The target is a MazF family transcriptional regulator.

Target sequence: MTCKPGILVVVPFPFADLSFRKKRPVLALTFPDRYGDFIGLAITSVPTQENAMHLEPSDLIIGALPLPSWIRLDKVYTLGTESITRELAEVRPDVLVRIIRSTCAIVGLASAVTPL

Starting antibody Fv, with heavy (HC) and light (LC) chains each numbered sequentially: VH: QVQLLESGGKLVKPGGSLRLSCAASGFNISMYLVIWIRQAPGKGLEWISYIDPANGSAIYADSLMGRFTISRDNAKNSLYLQMNSLRTEDTAVYYCARPYSFNDVDDDDDDDSMHWGQGTLVTVSS VL: DIVMTQSPLSLPVTPGEPASISCRSSQSFPKKRFTPVLEWYLQKPGQSPQLLIYLYDERDSGVPDRFSGSGSGTDFTLKISRVEAEDAGVYYCMQYRNNLRTFGGGTKVEIK

Folding the sequences together gives this model.
């Protein structure tokens, strides 16, 4: 499969112990690069207040997640498109822009603007 | 071990009220979606209600017409269903259930799976 | 309102033979590539329901591979490749759509 920015996909997920035991939804942030890799954010069904965005049904153009879900703005991954098993949904473009800006702020955008 | 236990089902007269409880163990009810589902005798399954874990608001099936109120008590790890103005068609086994979930923490608890309680019988009859 | 229609209502099956259960939604999923949130449940006599299939074709943990889900659009199917005695019970499909969960009316599988 392939992806584009804003598509929610299911992949075998690299847990902190480097296991791929379960599949998880991931929000694709990019098109695949020349190696077939894309950048994505982890998604959880666990209510998460810090560094997360609650995904409302109105934030989706089409498709659904089966549970109330949070996008983990600080859980950034590089994944191969060959790992994608299915597509679940697509977020609205204005929602995607807010997500990307929030992730950029977390990974140091504010610090990168301040000269040393 | 994840478990759900419903209680409070009994015989009540039409127009009466009853509160059902769903006690959760093996997981924190504030971190997972738990829903109410009922099954009338000899009939199929009907979804009733849940609490939106994001904002704590209650969501109900339209057929309830405002007669039921869902609540939770995180300190007691429990979900409740207050049923008012009961009718004979409310006679059912009431289940609480935890749908399967996506969780990004380590799977030591193995808790993505669907879980059901055993159910509690509510009978509305004269 | 979405209506989920199951057929047949009752299905007598000889052990070792295949079984097929149909579930039809009154509203179509508009794009085939996006995964339907459709589930299959089995309720054995005197028990709570148990999940068999989620995301229309994914088996839940511990579900034997003789169970398979398929379908698209309005039409979904649960297949049992070789029915066993413990498979007796009522099977329900369920659709999650627009924040609502809608169950089908059930299909009773009986072992002859």
């Amino acid at each position: 499969m392939t992806c584009k920015p804003g598509i929610l996909v299911v992949v075998p997920f690299p847990f902190a112990d480097l296991s791929f035991r379960k599949k998880r939804p991931v929000l694709a942030l990019t098109f695949p690069d020349r190696y077939g890799d894309f950048i994505g954010l982890a998604i959880t069904s666990v209510p998460t207040q810090e560094n997360a965005m609650h995904l409302e049904p109105s934030d989706l153009i089409i498709g659904a997640l089966p549970l109330p879900s949070w996008i983990r703005l600080d859980k950034v991954y590089t994944l191969g498109t060959e790992s994608i098993t299915r597509e679940l949904a697509e977020v609205r473009p204005d929602v995607l822009v807010r997500i990307i800006r929030s992730t950029c702020a977390i990974v140091g955008l504010a610090s990168a603007v301040t000269p040393l | 071990q994840v478990q759900l236990l419903e209680s409070g089902g009994k015989l009540v007269k039409p127009g009466g009220s009853l509160r059902l409880s769903c006690a959760a163990s093996g997981f924190n009810i504030s971190m997972y979606l738990v829903i109410w589902i009922r099954q009338a005798p000899g009939k199929g399954l009907e979804w009733i209600s849940y609490i939106d874990p994001a904002n704590g608001s209650a969501i109900y099936a339209d057929s309830l017409m405002g007669r039921f109120t869902i609540s939770r008590d995180n300190a007691k790890n429990s979900l409740y269903l207050q049923m008012n103005s009961l009718r004979t068609e409310d006679t059912a086994v009431y289940y609480c259930a935890r749908p399967y979930s996506f969780n990004d923490v380590d799977d030591d608890d193995d808790d993505d799976s669907m879980h059901w309680g055993q159910g509690t019988l509510v009978t509305v009859s004269s | 309102d979405i209506v989920m229609t199951q057929s047949p209502l009752s299905l007598p099956v000889t052990p070792g033979e295949p079984a097929s259960i149909s579930c039809r939604s009154s509203q179509s999923f508009p794009k085939k590539r996006f995964t339907p949130v459709l589930e299959w449940y089995l309720q054995k006599p005197g028990q709570s329901p148990q999940l068999l299939i989620y995301l229309y074709d994914e088996r839940d943990s511990g579900v034997p591979d003789r169970f398979s889900g398929s379908g698209s659009g309005t039409d979904f199917t649960l297949k049992i490749s070789r029915v066993e005695a413990e498979d007796a019970g009522v099977y329900y499909c369920m659709q999650y759509r627009n924040n609502l969960r809608t169950f089908g009316g059930g299909t009773k599988v009986e072992i002859k």

The structures and effects described here are model predictions, and none has been tested experimentally.

Per the model, the first candidate, HC D104→N + HC D112→M, probably impairs recognition of the target. Both CDR-H3 aspartates form salt bridges, HC D104 with target R72 and HC D112 with target K22 and R24. The asparagine finds new packing and a hydrogen bond to the target's P25 backbone, while the methionine only grazes R24. These contacts apparently cannot replace the charge pairs, so the starting design remains the running best.

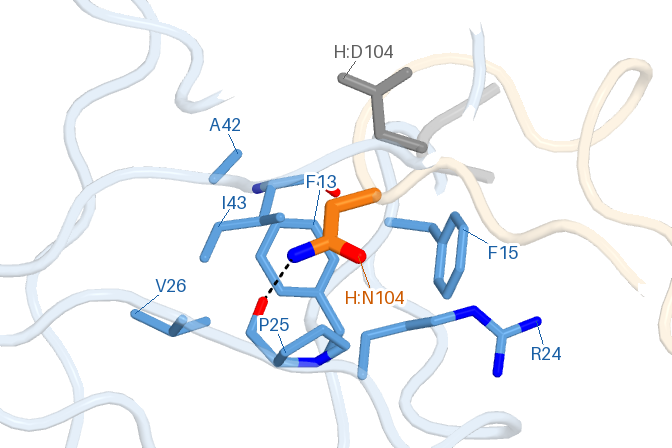
HC D104→N near target F13, R24, P25 and A42, with the old side chain gray, the new one orange and target residues blue. In every panel, a dashed line is a polar contact in that particular model; only those that persist from model to model count as bonds in the text.

The complex bearing HC D107→N is likely no different in stability from the running best. Neither side chain holds a lasting contact with the target, so this CDR-H3 charge seems dispensable. The mutation is not kept.

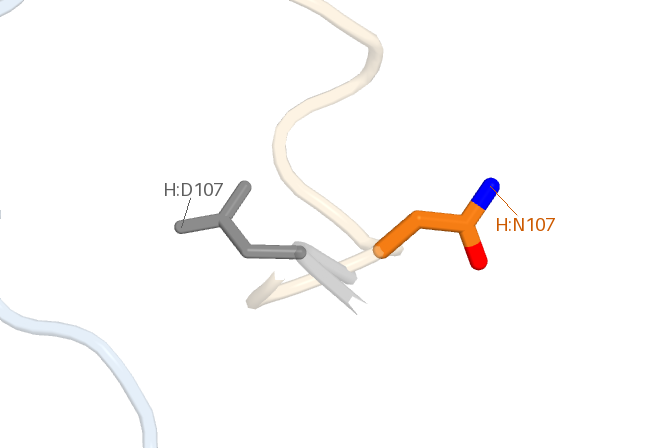
HC D107→N, with the old binder overlaid on the new pose and no target residue near enough to draw.

For the LC V37→A variant, the interface is predicted to bind better. In CDR-L1, valine rests against target P66, whereas alanine merely brushes A64. Less contact does not explain a gain, though a smaller side chain may let its neighbors settle more comfortably. This becomes the running best.

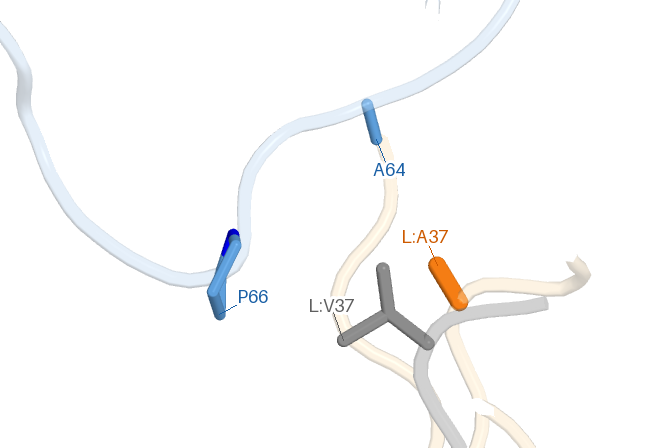
LC V37→A beside target A64 and P66.

Once HC D112→E is in the sequence, affinity is expected to be about unchanged. The longer glutamate still lies against target K22 and pairs with R24, although the K22 salt bridge goes. Keeping the negative charge appears sufficient, and the running best stands.

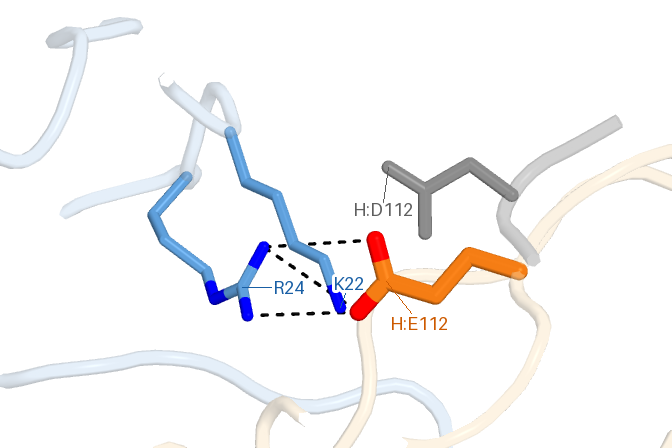
HC D112→E beside target K22 and R24.

For HC D106→L + HC D112→L, the predicted binding outlook is strongly negative. HC position 106 trades a faint contact with target K75 for one with Y77. At HC 112, leucine forfeits both salt bridges and scarcely reaches K22 or R24. A hydrocarbon chain probably suits this basic patch poorly, although the two mutations cannot be separated. Neither is kept.

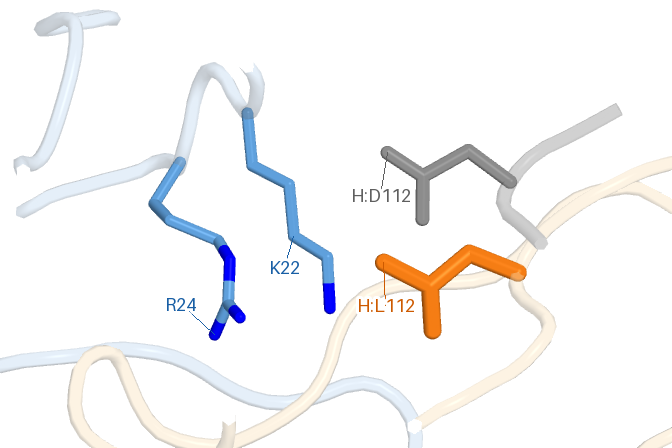
HC D112→L beside target K22 and R24.

Evaluating HC F102→W suggests poorer binding. In CDR-H3, phenylalanine sits against target R24 and P25, with its backbone hydrogen-bonded to S45. Tryptophan keeps that bonding and spreads onto target L65, P66 and L67, but leaves R24, and HC D112 loses its R24 salt bridge. The larger ring may disturb this particular setting, and it is set aside.

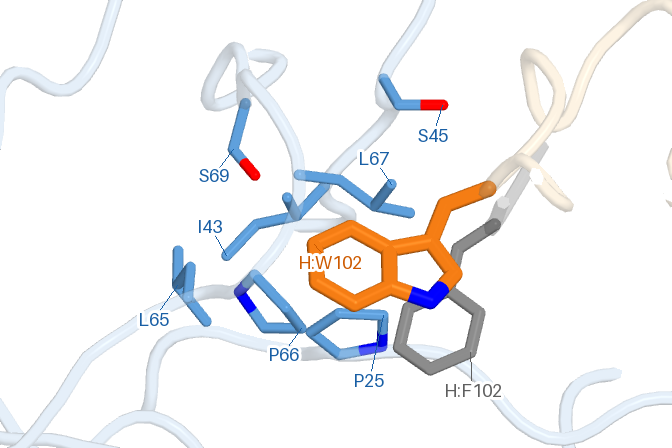
HC F102→W among target P25, S45, L65, P66 and L67.

Per the model, HC F102→L + HC D107→Y + LC D57→F probably weakens recognition. Leucine preserves the phenylalanine's contacts, and tyrosine only skims target F15 and A16. The clearest loss is in CDR-L2, where LC D57 gives up its salt bridge with target R86, making it a plausible but unproven cause. The running best is unchanged.

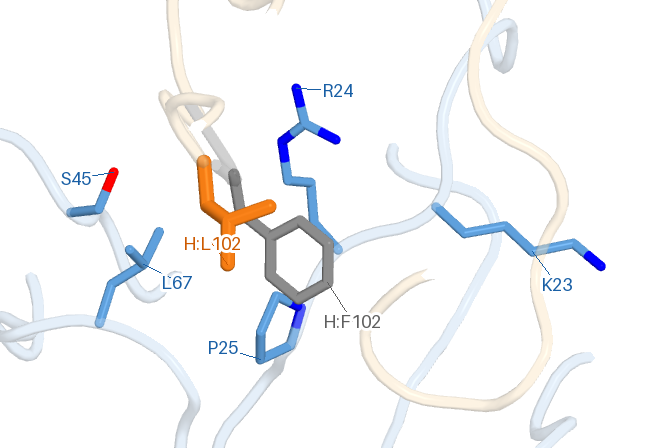
HC F102→L near target R24, P25, S45 and L67.

The complex bearing HC A54→G + HC D108→E is likely tighter than with the running best. In CDR-H2, alanine presses on target H54 and W70, while glycine largely withdraws. Nearby HC D52 now hydrogen-bonds to target H54, contacts P68 and escapes the like charge of E56. Glycine may allow this rearrangement, but the glutamate, which just reaches target F15, could also contribute. Both are carried forward.

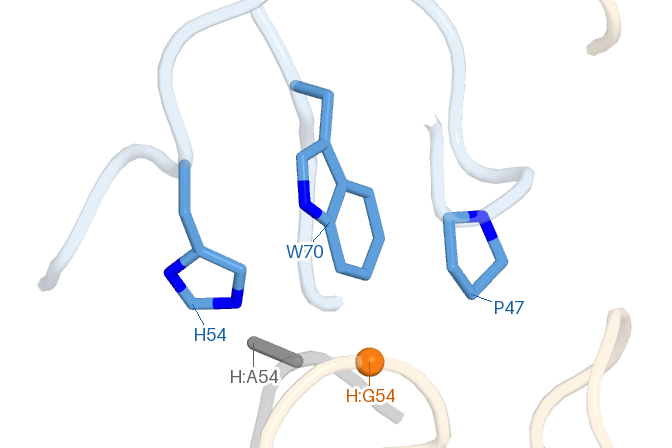
HC A54→G beside target P47, H54 and W70.

For the HC F102→W variant of this new running best, the interface is predicted to bind worse. Phenylalanine here covers a broad target surface, including R24, I43, T44 and S45. Tryptophan retains the backbone hydrogen bonds and adds L65, but stops packing against those four residues, while HC Y50 and HC D52 leave target P68. The extra bulk seems poorly accommodated, so phenylalanine stays.

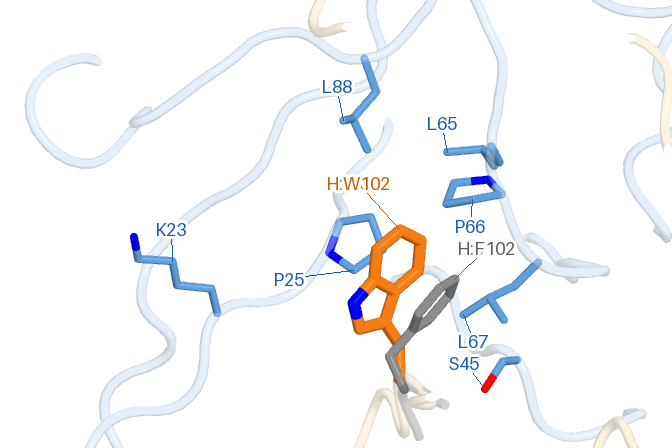
HC F102→W among target K23, P25, L65, P66 and L67.

Once HC S30→A + HC S101→F + LC Y96→P are in the sequence, predicted affinity is much lower. HC position 30 stays marginal, and HC F101 gains contact with target V46. In CDR-L3, however, tyrosine spans target A64, L65 and P66, while proline reaches only P66. Lost aromatic coverage is one possible cause, and crowding by HC F101 is another. All three are dropped.

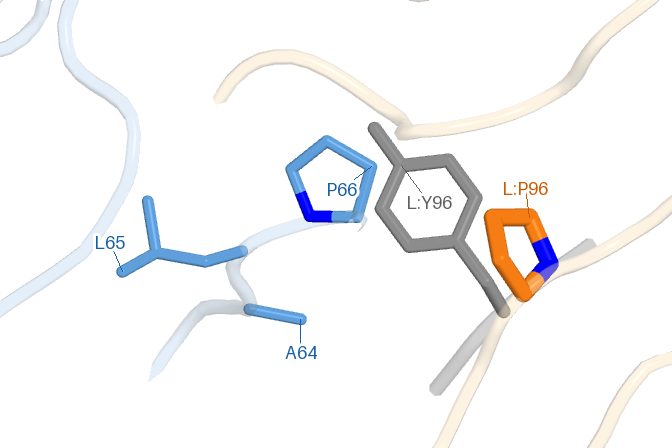
LC Y96→P facing target A64, L65 and P66.

For HC D112→E on the current running best, the predicted binding outlook is neutral. Glutamate loses its hold on target K22 but keeps the R24 salt bridge, again suggesting that charge matters more than length. Aspartate remains.

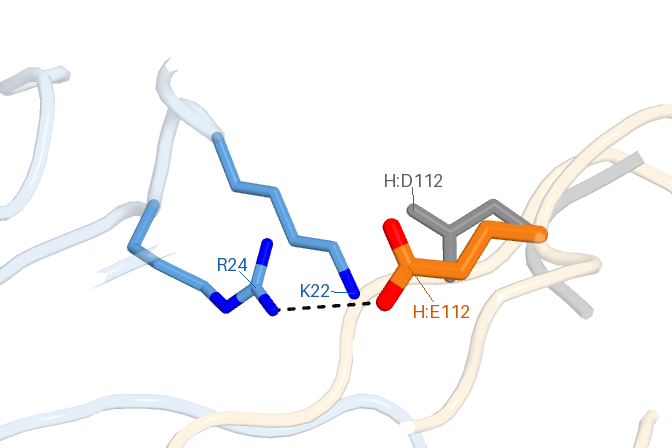
HC D112→E next to target K22 and R24.

Evaluating HC V105→S + LC Y96→H suggests far poorer binding. Serine, like valine, hardly meets target F15. Histidine, like proline before it, keeps target P66 but loses A64 and L65. That shared loss points to a need for tyrosine's larger ring, although neither replacement is tested alone. The pair is discarded.

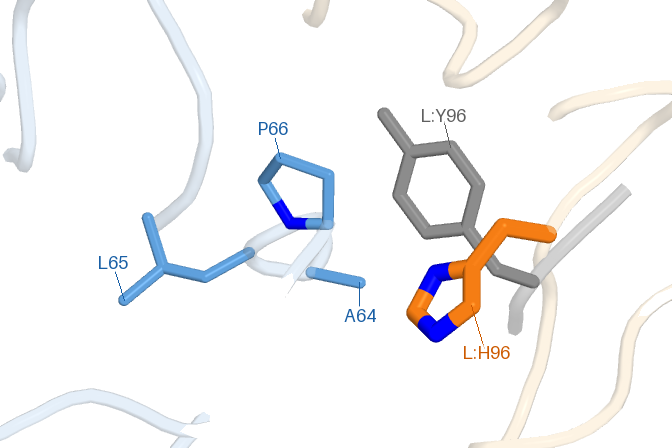
LC Y96→H facing target A64, L65 and P66.

Per the model, HC V105→P probably impairs recognition. Valine's faint contact with target F15 gives way to glancing ones with residues including A42, R72 and Y77, and HC F102 loses packing against target R24, I43 and T44. Proline's constrained backbone may reshape CDR-H3, so valine is retained.

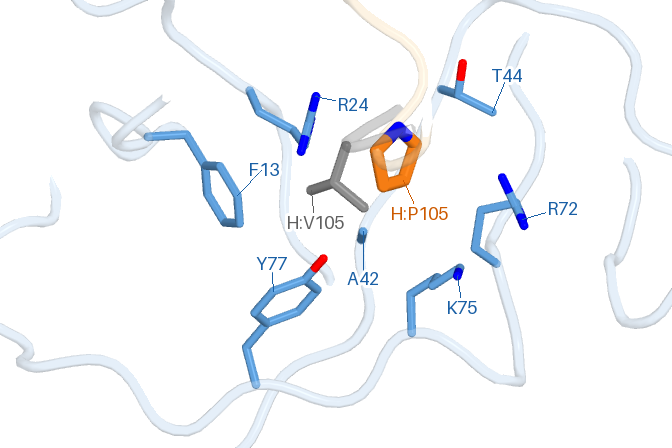
HC V105→P near target R24, A42, T44, R72 and Y77.

The complex bearing HC M31→R + HC F102→W + LC P36→A is likely tighter than with the running best. In CDR-H1, arginine contacts target V46 as methionine does, and neither residue at LC 36 engages the target steadily. This time tryptophan keeps target R24, T44 and S45 and adds a hydrogen bond to the K23 backbone, while HC Y100 gains K22 and L67. Since tryptophan alone fares worse, its companions may help it fit, though their contacts do not show how. All three are kept.

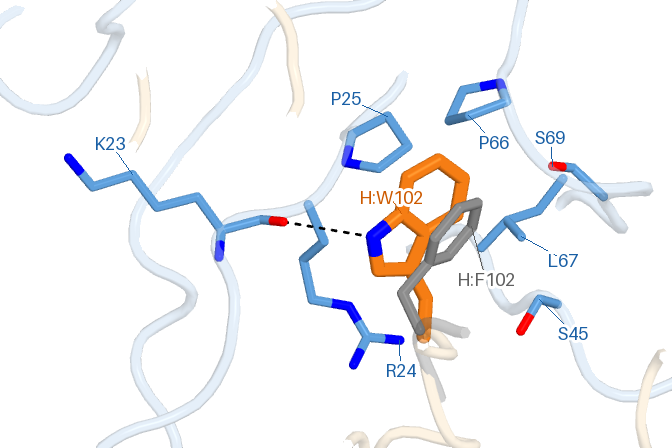
HC F102→W among target K23, R24, P25, S45, P66 and L67.

The best design overall combines HC M31→R + HC A54→G + HC F102→W + HC D108→E + LC P36→A + LC V37→A, and is predicted to bind far better than the start.

Final sequence: VH: QVQLLESGGKLVKPGGSLRLSCAASGFNISRYLVIWIRQAPGKGLEWISYIDPGNGSAIYADSLMGRFTISRDNAKNSLYLQMNSLRTEDTAVYYCARPYSWNDVDDEDDDDSMHWGQGTLVTVSS VL: DIVMTQSPLSLPVTPGEPASISCRSSQSFPKKRFTAALEWYLQKPGQSPQLLIYLYDERDSGVPDRFSGSGSGTDFTLKISRVEAEDAGVYYCMQYRNNLRTFGGGTKVEIK

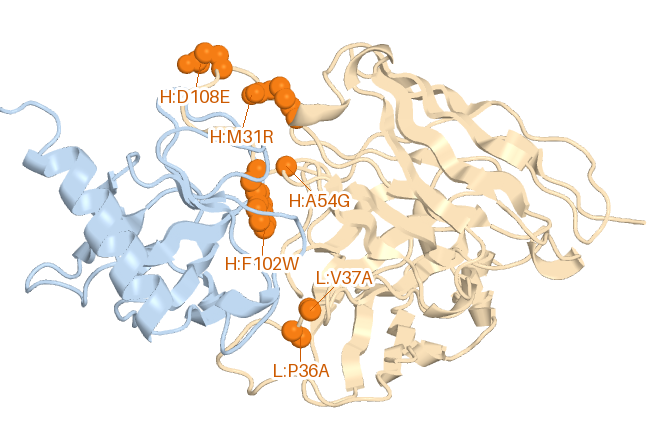
The final complex, with the target pale blue, the binder pale orange and the mutated side chains as orange spheres.

For this target, the predictions favor acidic side chains facing its basic residues: aspartate or glutamate at HC 112 near K22 and R24, and probably aspartates at HC 104 for R72 and LC 57 for R86. They also favor aromatic coverage around target P66, with tyrosine at LC 96 and a ring at HC 102, whose backbone bonds to target T44 and S45. Phenylalanine is the safer ring, since tryptophan succeeds only alongside HC R31 and LC A36. Small residues suit LC 37 and possibly HC 54. The changes to avoid appear to be neutralizing the salt-bridging acids, shrinking LC Y96 and placing proline at HC 105.